# Tuning a nanobody against a PemK/MazF toxin

The target is a PemK/MazF family toxin from a type II toxin-antitoxin system in Bacteroidota. The binding site spans its N-terminal tail, a long loop and the neighboring strands, where hydrophobic side chains lie among charged ones.

Target sequence: MASTIYKKWDIVLVDLNPTKGSEISKVRPCLVVSPNSVNTYMNTIVVVPFTSKPKGFPFRISTKHKGIAGELCFDHIKSIDKSRIVKTDGAIEKPLRTTINNLLFEFFNE

Starting nanobody: EVQLVESGGGVVQPGGSLRLSCAASGFLLSDDFSYWYRQAAGIERELIARITPRGGTDYVDSVKGRFTISRDNSENTMYLQMNSLRAEDTGLYYCAKLTVTPGGDYFLIWGQGTLVTVSS

Predicted structure:
């Protein structure tokens, strides 16, 4: 939340569809990909959501009580307000970080 | 049946206090993270306070020092003590609970909301 520091490589649970009234809101795990200078100073951060429908390169999300496997949706990269983050849920494994950076570079490079 | 019911909203003058309650049924509030949200007219619902299963609390800067989230496990009820209320605190207040399905999907379940109006 506002007092929580979010860092690149954190996995955060995000309420992507806050709505009016009494409802159930879907919460999605997302990987923080914005640099820590942005994460520290801005009200928004850049994330890549996970999908439960893997298409080749599976990711595991580990917490102290539970792991979640999924696939990062780089085509759904988005900026979110920190107030949409309901929980920090661990961090992406260090061996995957270079691979993810390379994928981000390829996604945005011509 | 899982339910969250907010109460305690009302009209109060600036500088005043209110205590909101969130009664839970069908689950234990102590089992996972619980939240207070608020929604002012014309804007999106914002998360303002969180309490963890172990009782840790966190707040957005705009309410820190004025609002206190707490939980009574024996009554399965969460509270929001709101002090030093301001006009900008006016809005509909919701409690919410994080839940996960057997398939690993996460959701927030909401109450109906209780209206807080801060006006002179």
């Amino acid at each position: 939340m506002a007092s929580t520091i979010y860092k690149k490589w954190d996995i955060v649970l995000v309420d992507l569809n806050p709505t009016k009234g009494s409802e159930i809101s879907k919460v999605r795990p997302c990987l923080v990909v914005s640099p820590n200078s942005v994460n520290t100073y801005m009200n928004t951060i850049v994330v890549v959501p996970f999908t439960s429908k893997p298409k080749g390169f599976p990711f595991r999300i580990s917490t102290k009580h539970k792991g979640i496997a999924g696939e990062l949706c780089f085509d759904h990269i988005k900026s979110i307000d920190k107030s949409r983050i309901v929980k920090t849920d661990g961090a992406i494994e260090k061996p995957l970080r270079t691979t993810i950076n390379n994928l981000l570079f390829e996604f945005f490079n011509e | 049946e899982v339910q969250l019911v907010e109460s305690g909203g009302g009209v109060v003058q600036p500088g005043g206090s209110l205590r909101l309650s969130c009664a839970a049924s069908g689950f234990l509030l102590s089992d996972d993270f619980s939240y207070w949200y608020r929604q002012a007219a014309g804007i999106e619902r914002e998360l303002i306070a969180r309490i963890t299963p172990r009782g840790g609390t966190d707040y957005v800067d705009s309410v820190k020092g004025r609002f206190t989230i707490s939980r009574d496990n024996s009554e399965n009820t969460m509270y929001l003590q709101m002090n030093s209320l301001r006009a900008e605190d006016t809005g509909l207040y919701y409690c919410a609970k994080l839940t996960v399905t057997p398939g690993g999907d996460y959701f927030l379940i909401w109450g109906q909301g209780t209206l807080v109006t801060v006006s002179s």

At the outset, the nanobody's third binding loop, CDR3, pairs backbone to backbone with the toxin's Ser25 and Val27. CDR1 meets the toxin's Val86 and Lys87, and CDR2 lies against the tail. Residues are numbered sequentially along each chain, without an antibody numbering scheme.

All structures and outcomes here are computed, and none has been measured in the lab. Each mutant alters the current lead, initially the starting nanobody, and is compared with it.

## 1. G103S

Gly103 in CDR3 has no lasting contact with the toxin. With serine there, the nanobody is predicted to bind more weakly. Its placement on the toxin becomes uncertain, perhaps because the loop needs glycine's flexibility.

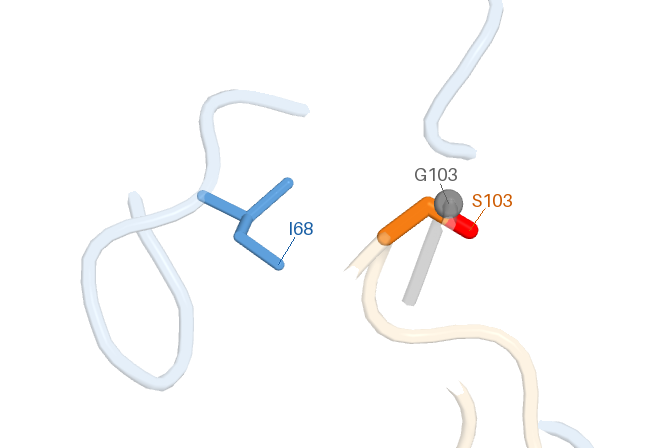
G103S near toxin Ile68, with the old side chain in gray, the new one in orange and target residues in blue. Throughout, dashed lines are the polar contacts of just the one model drawn; the text counts only contacts that most of the models share.

## 2. D32N, V100I and L108I

Asp32 in CDR1 grazes toxin Lys87. In CDR3, Val100 has no regular partner, while Leu108 rests on toxin Asp15 and Val27 and bonds to Ser25 through its backbone. Predicted binding weakens. No reliable binding arrangement emerges, and the blame cannot be assigned to any one change.

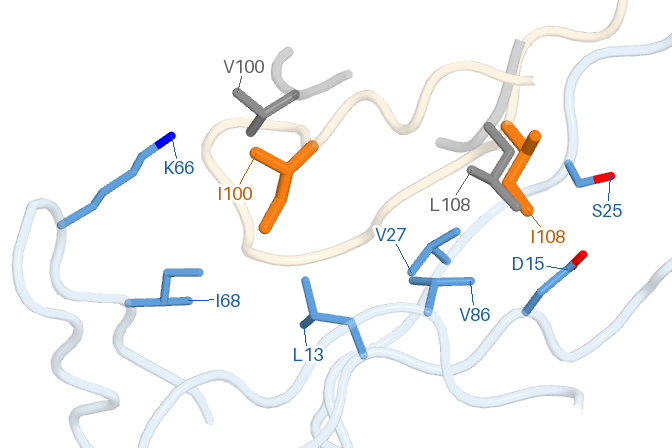
L108I and V100I overlaid on the lead's pose, with toxin residues including Asp15, Ser25, Val27 and Lys66.

## 3. T52D

Thr52 in CDR2 makes no consistent contact. The aspartate mutant is predicted to bind more tightly and becomes the current lead. Asp52 also stays clear of the toxin, but nanobody Asp32 gains a salt bridge to toxin Lys87, and nanobody Tyr59 a backbone hydrogen bond to toxin Ala2. The benefit appears indirect.

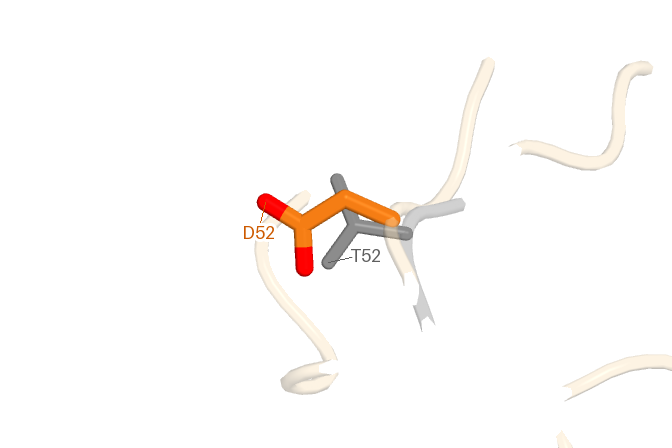
T52D, with no toxin residue near enough to show.

## 4. F33D

Phe33 in CDR1 leans against toxin Lys87. Aspartate tightens predicted binding, and the change is kept. Asp33 still lies against the lysine and adds a salt bridge, so a complementary charge seems to serve better than a ring, even though nanobody Arg50 loses contacts with toxin Met1, Thr4 and Val86.

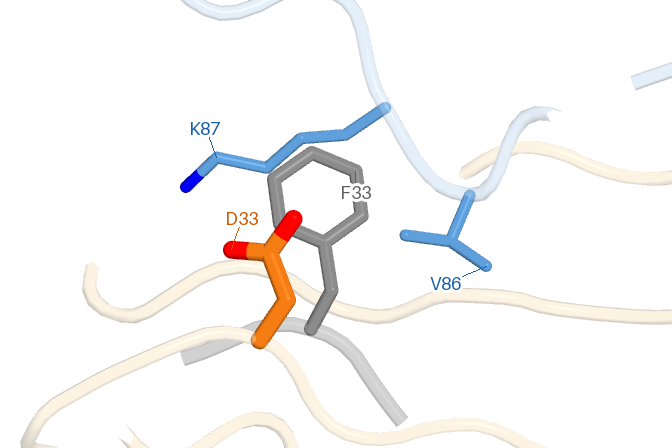
F33D beside toxin Val86 and Lys87.

## 5. G55A, T99V and D105E

Gly55 in CDR2 and Thr99 in CDR3 have no stable partners on the toxin, while Asp105 in CDR3 forms a salt bridge with its Lys53. This mutant is predicted to bind more tightly, and all three changes carry forward. Glu105 keeps the bridge and the other two remain out of contact, leaving the gain unexplained.

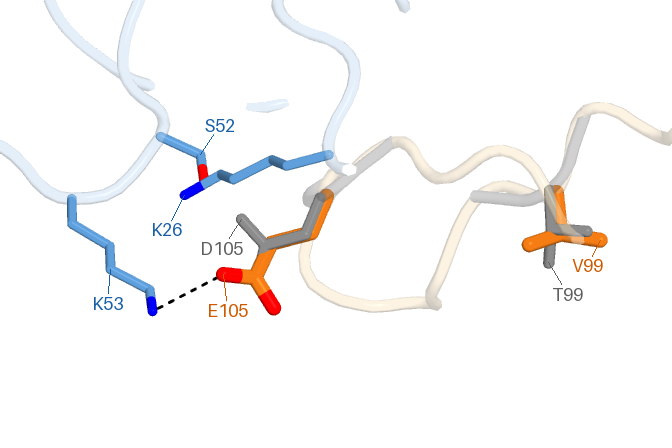
D105E and T99V with toxin Lys26, Ser52 and Lys53.

## 6. Y35H

Tyr35 in CDR1 touches toxin Val86 and hydrogen-bonds to its backbone. The histidine version is expected to bind more weakly. It still touches Val86, as nanobody Leu108 now does, but the hydrogen bond is gone, probably because histidine lacks tyrosine's reach.

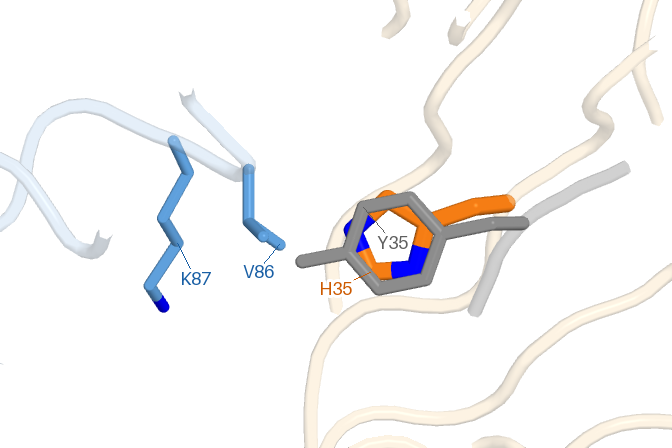
Y35H beside toxin Val86 and Lys87.

## 7. F107E

Phe107 in CDR3 lies across toxin Ile24 and Lys26. Modelled binding is weaker with glutamate, which retains only the Ile24 contact. No salt bridge forms with Lys26, suggesting that covering this lysine's hydrocarbon stem matters more here than matching its charge.

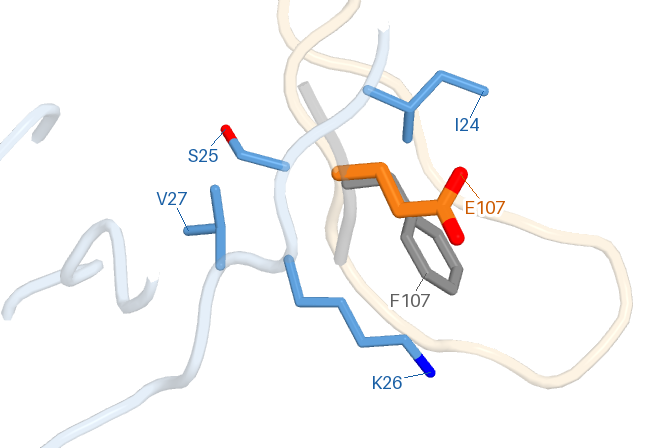
F107E alongside toxin Ile24 through Val27.

## 8. L108Y

Leu108 sits on toxin Val27 and pairs with the backbone of Ser25. Tyrosine is predicted to make binding far weaker. The nanobody can no longer be placed with confidence, plausibly because the large ring does not fit beside the paired backbones.

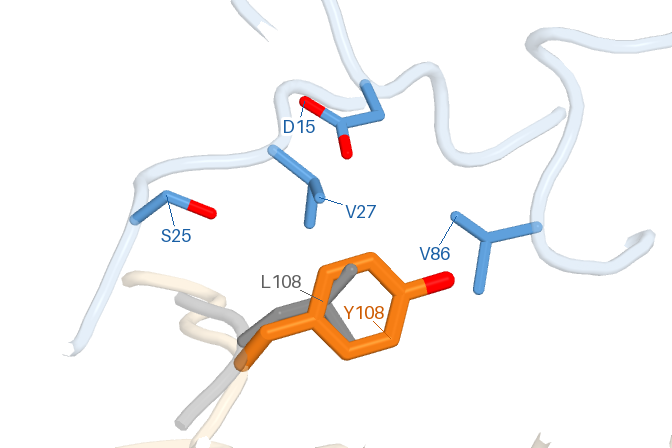
L108Y among toxin Asp15, Ser25, Val27 and Val86.

## 9. R50F

Arg50 in CDR2 now only brushes toxin Met1 and Val86. The phenylalanine mutant is predicted to bind much more weakly. Its ring settles on Met1, but nanobody Asp32 loses its salt bridge, Tyr35 its hydrogen bond, and Tyr106 its contact with toxin His65. Arginine may help hold the surrounding interface in position.

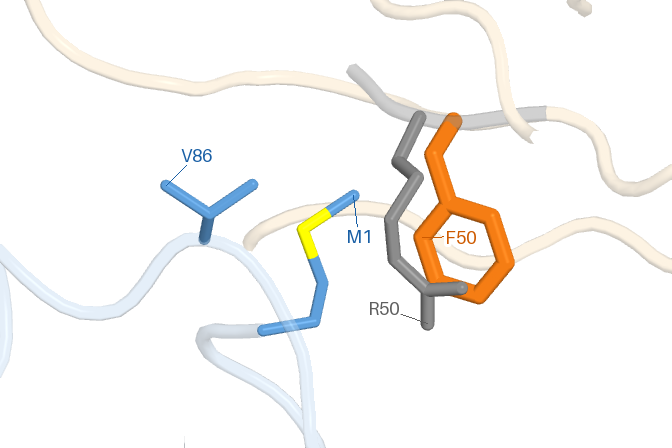
R50F near toxin Met1 and Val86.

## 10. L98I

Leu98 in CDR3 lightly touches toxin Leu13, Val27 and Lys87. Switching to isoleucine weakens computed binding. Ile98 presses on toxin Val86 and Lys87, while nanobody Leu108 loses toxin Val27 and nanobody Asp58 its bond to toxin Thr4. Branching next to the backbone may disturb the fit.

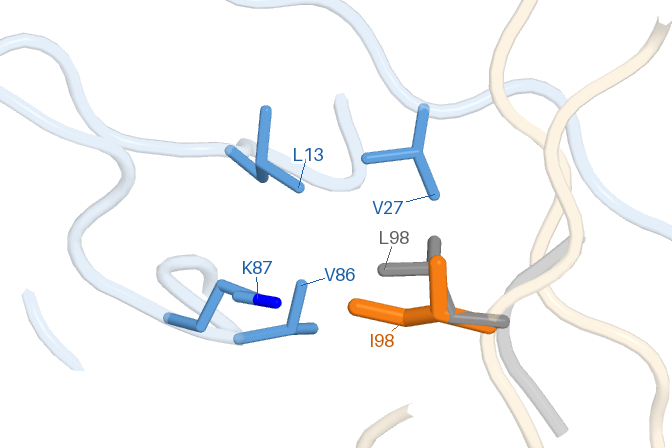
L98I among toxin Leu13, Val27, Val86 and Lys87.

## 11. F107Y

This change adds a hydroxyl to Phe107, the ring over toxin Ile24 and Lys26. Predicted binding is essentially unchanged, and the current lead keeps phenylalanine. Tyrosine makes both contacts, which suggests that the ring does the work.

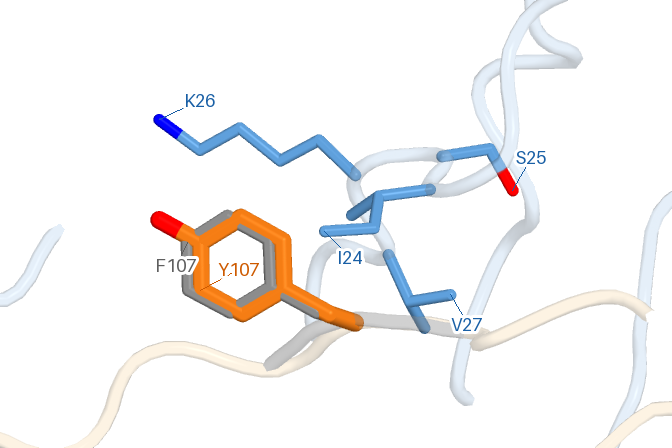
F107Y alongside toxin Ile24 through Val27.

## 12. D58E

Asp58 in CDR2 touches toxin Met1 and hydrogen-bonds to Thr4. With glutamate, the nanobody is predicted to bind more tightly, making it the current lead. Glu58 keeps both interactions and also rests against Thr4. In the framework, Leu47 gains contact with toxin Val86, and Asp61 with toxin Ser3. The longer side chain may let the tail settle more comfortably.

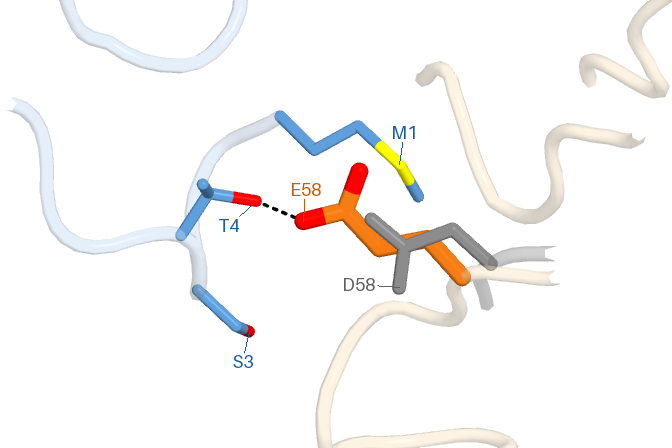
D58E with toxin Met1, Ser3 and Thr4.

## 13. L98V

In the current lead, Leu98 rests on toxin Leu13. Valine brings a large drop in predicted binding. It scarcely reaches Leu13 or Val86, and several contacts gained with Glu58 disappear, although nanobody Ile109 picks up toxin Ile24. Like isoleucine, valine branches early, so leucine's shape seems to matter along with its length.

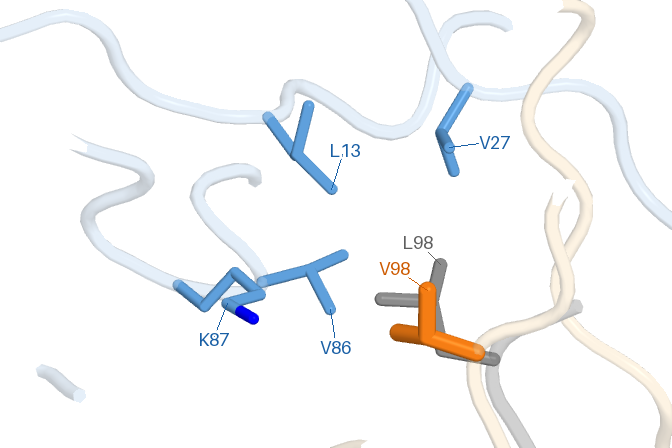
L98V among toxin Leu13, Val27, Val86 and Lys87.

## 14. E58H

Glu58 contacts toxin Met1 and Thr4, hydrogen-bonding to the latter. Histidine leaves expected binding about level and is not adopted. His58 only skims Met1, and some contacts elsewhere fade. They may be offset as framework residues Arg45 and Tyr94 engage the toxin loop around Lys20 and Gly21.

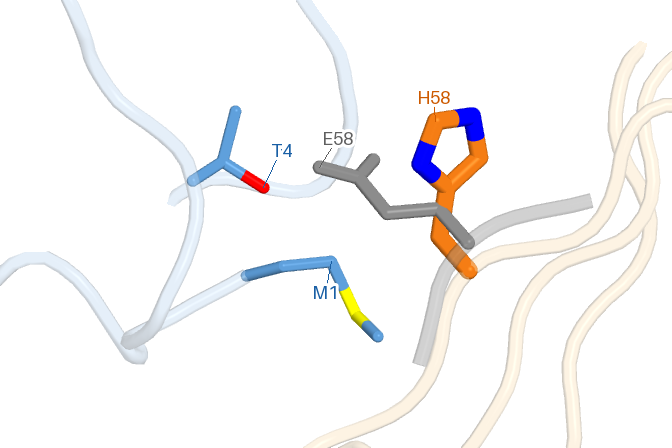
E58H near toxin Met1 and Thr4.

## 15. L108H

Leu108 lies against toxin Asp15 and Val27, with its backbone bonded to Ser25. The histidine mutant is predicted to bind more weakly. His108 keeps the Ser25 and Val27 contacts, hydrogen-bonds to Asp15 and reaches toxin Val86. However, nanobody Tyr106 loses toxin His65 and Asp89, a cost that may outweigh the local gains.

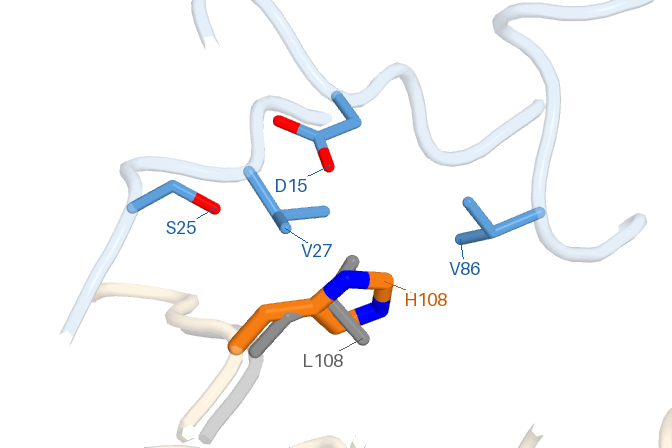
L108H among toxin Asp15, Ser25, Val27 and Val86.

## 16. Y106S

Tyr106 in CDR3 nestles among toxin Leu13, Val27, Pro29 and His65, hydrogen-bonding to His65 and Asp89 and pairing with Val27's backbone. Serine weakens modelled binding. Only the Val27 interactions survive, presumably because so small a side chain leaves the pocket mostly empty.

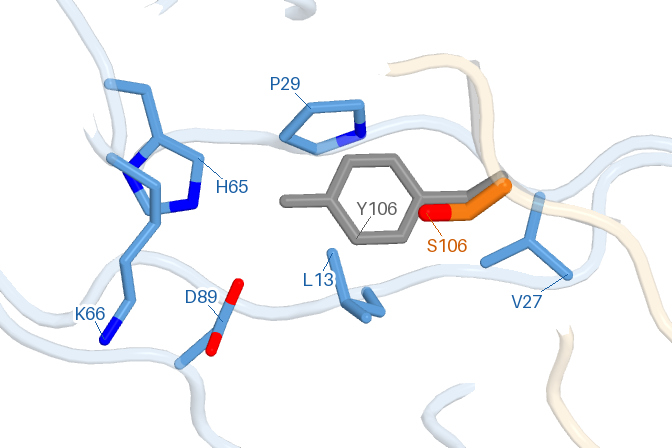
Y106S with toxin Leu13, Val27, Pro29, His65, Lys66 and Asp89.

## 17. R50G

This change removes the side chain of Arg50, which makes glancing contact with toxin Met1 and Val86. The prediction is weaker binding. Nanobody Gly103 gains a bond to toxin Ser52, but the Asp32 salt bridge and Tyr35 hydrogen bond vanish, as they do with phenylalanine. That again suggests a supporting role for arginine.

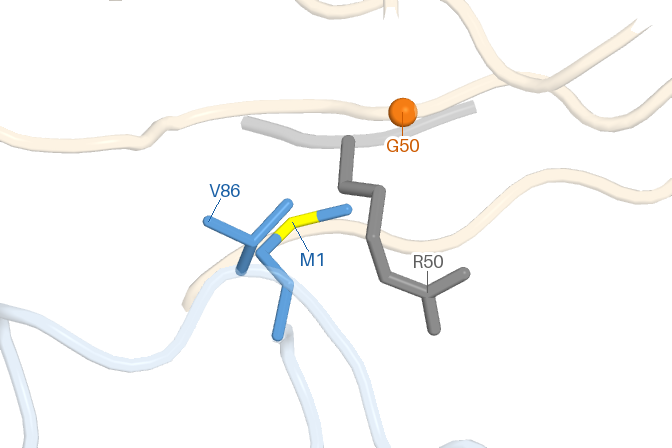
R50G near toxin Met1 and Val86.

## 18. E58V

Valine replaces Glu58, which touches toxin Met1 and hydrogen-bonds to Thr4. This mutant is predicted to bind more tightly and takes over as the current lead. Val58 contacts only Met1, a suitable hydrophobic partner. Nanobody Arg45 engages toxin Lys20 and Gly21, and nanobody Arg50 bonds to the backbone of toxin Val86, while the nanobody's Asp61, Leu108 and Trp110 each give up a contact. The Thr4 bond appears dispensable, and the gain may come from how the whole interface settles.

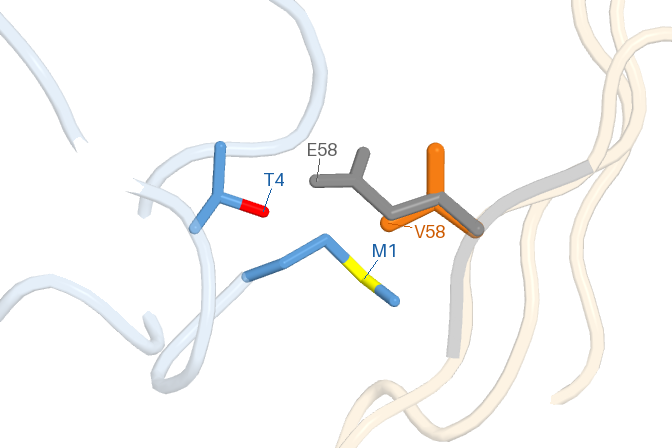
E58V near toxin Met1 and Thr4.

## 19. Y106H

Tyr106 still fills the pocket of toxin Leu13, Val27, Pro29 and His65 and bonds to Asp89. With histidine, computed binding is weaker. The smaller ring keeps Leu13, Val27 and the backbone pairing but misses the other three partners, so tyrosine's full length seems to count.

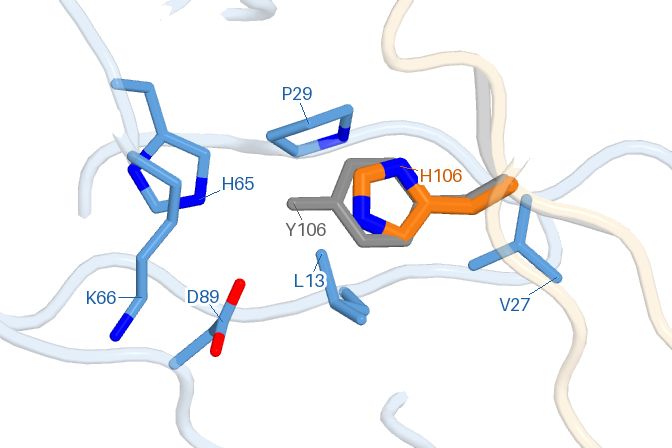
Y106H with toxin Leu13, Val27, Pro29, His65, Lys66 and Asp89.

## The final design

The best design is mutant 18, which carries F33D, T52D, G55A, D58V, T99V and D105E. It is predicted to bind far more tightly than the starting nanobody, with a confidently modelled interface.

Final sequence: EVQLVESGGGVVQPGGSLRLSCAASGFLLSDDDSYWYRQAAGIERELIARIDPRAGTVYVDSVKGRFTISRDNSENTMYLQMNSLRAEDTGLYYCAKLVVTPGGEYFLIWGQGTLVTVSS

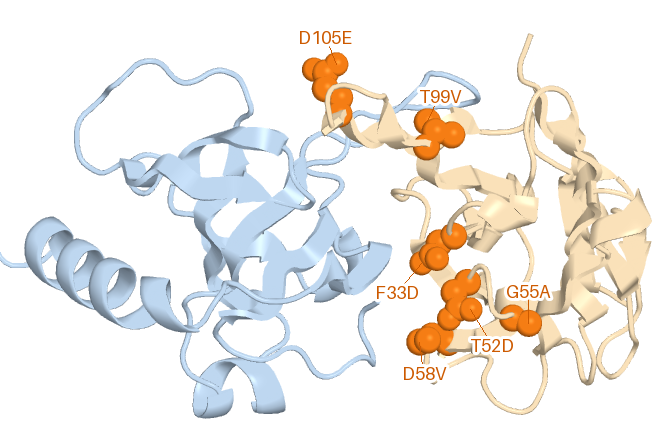
The final complex, with the toxin in pale blue, the nanobody in pale orange and side chains that differ from the start as orange spheres.

## What this toxin wants from a binder

The predictions favor a CDR3 that pairs with the backbone of toxin Ser25 and Val27 and carries closely fitting side chains. That means tyrosine at nanobody position 106 to fill the pocket and reach toxin Asp89, an aromatic ring at 107 over toxin Ile24 and Lys26, and leucines at 98 and 108 against toxin Leu13 and Val27.

Around this core, they favor aspartates at nanobody positions 32 and 33 facing toxin Lys87, with Tyr35 and Arg50 bonding to the backbone of toxin Val86. Position 58 is more tolerant, with valine against toxin Met1 faring best among the residues tried.

The changes to avoid, by these predictions, are shortening the nanobody's Tyr35 or Tyr106, reshaping either leucine, replacing Arg50 or Gly103, and trading the ring at 107 for an acid. A new local contact can be a poor bargain when established ones nearby are lost.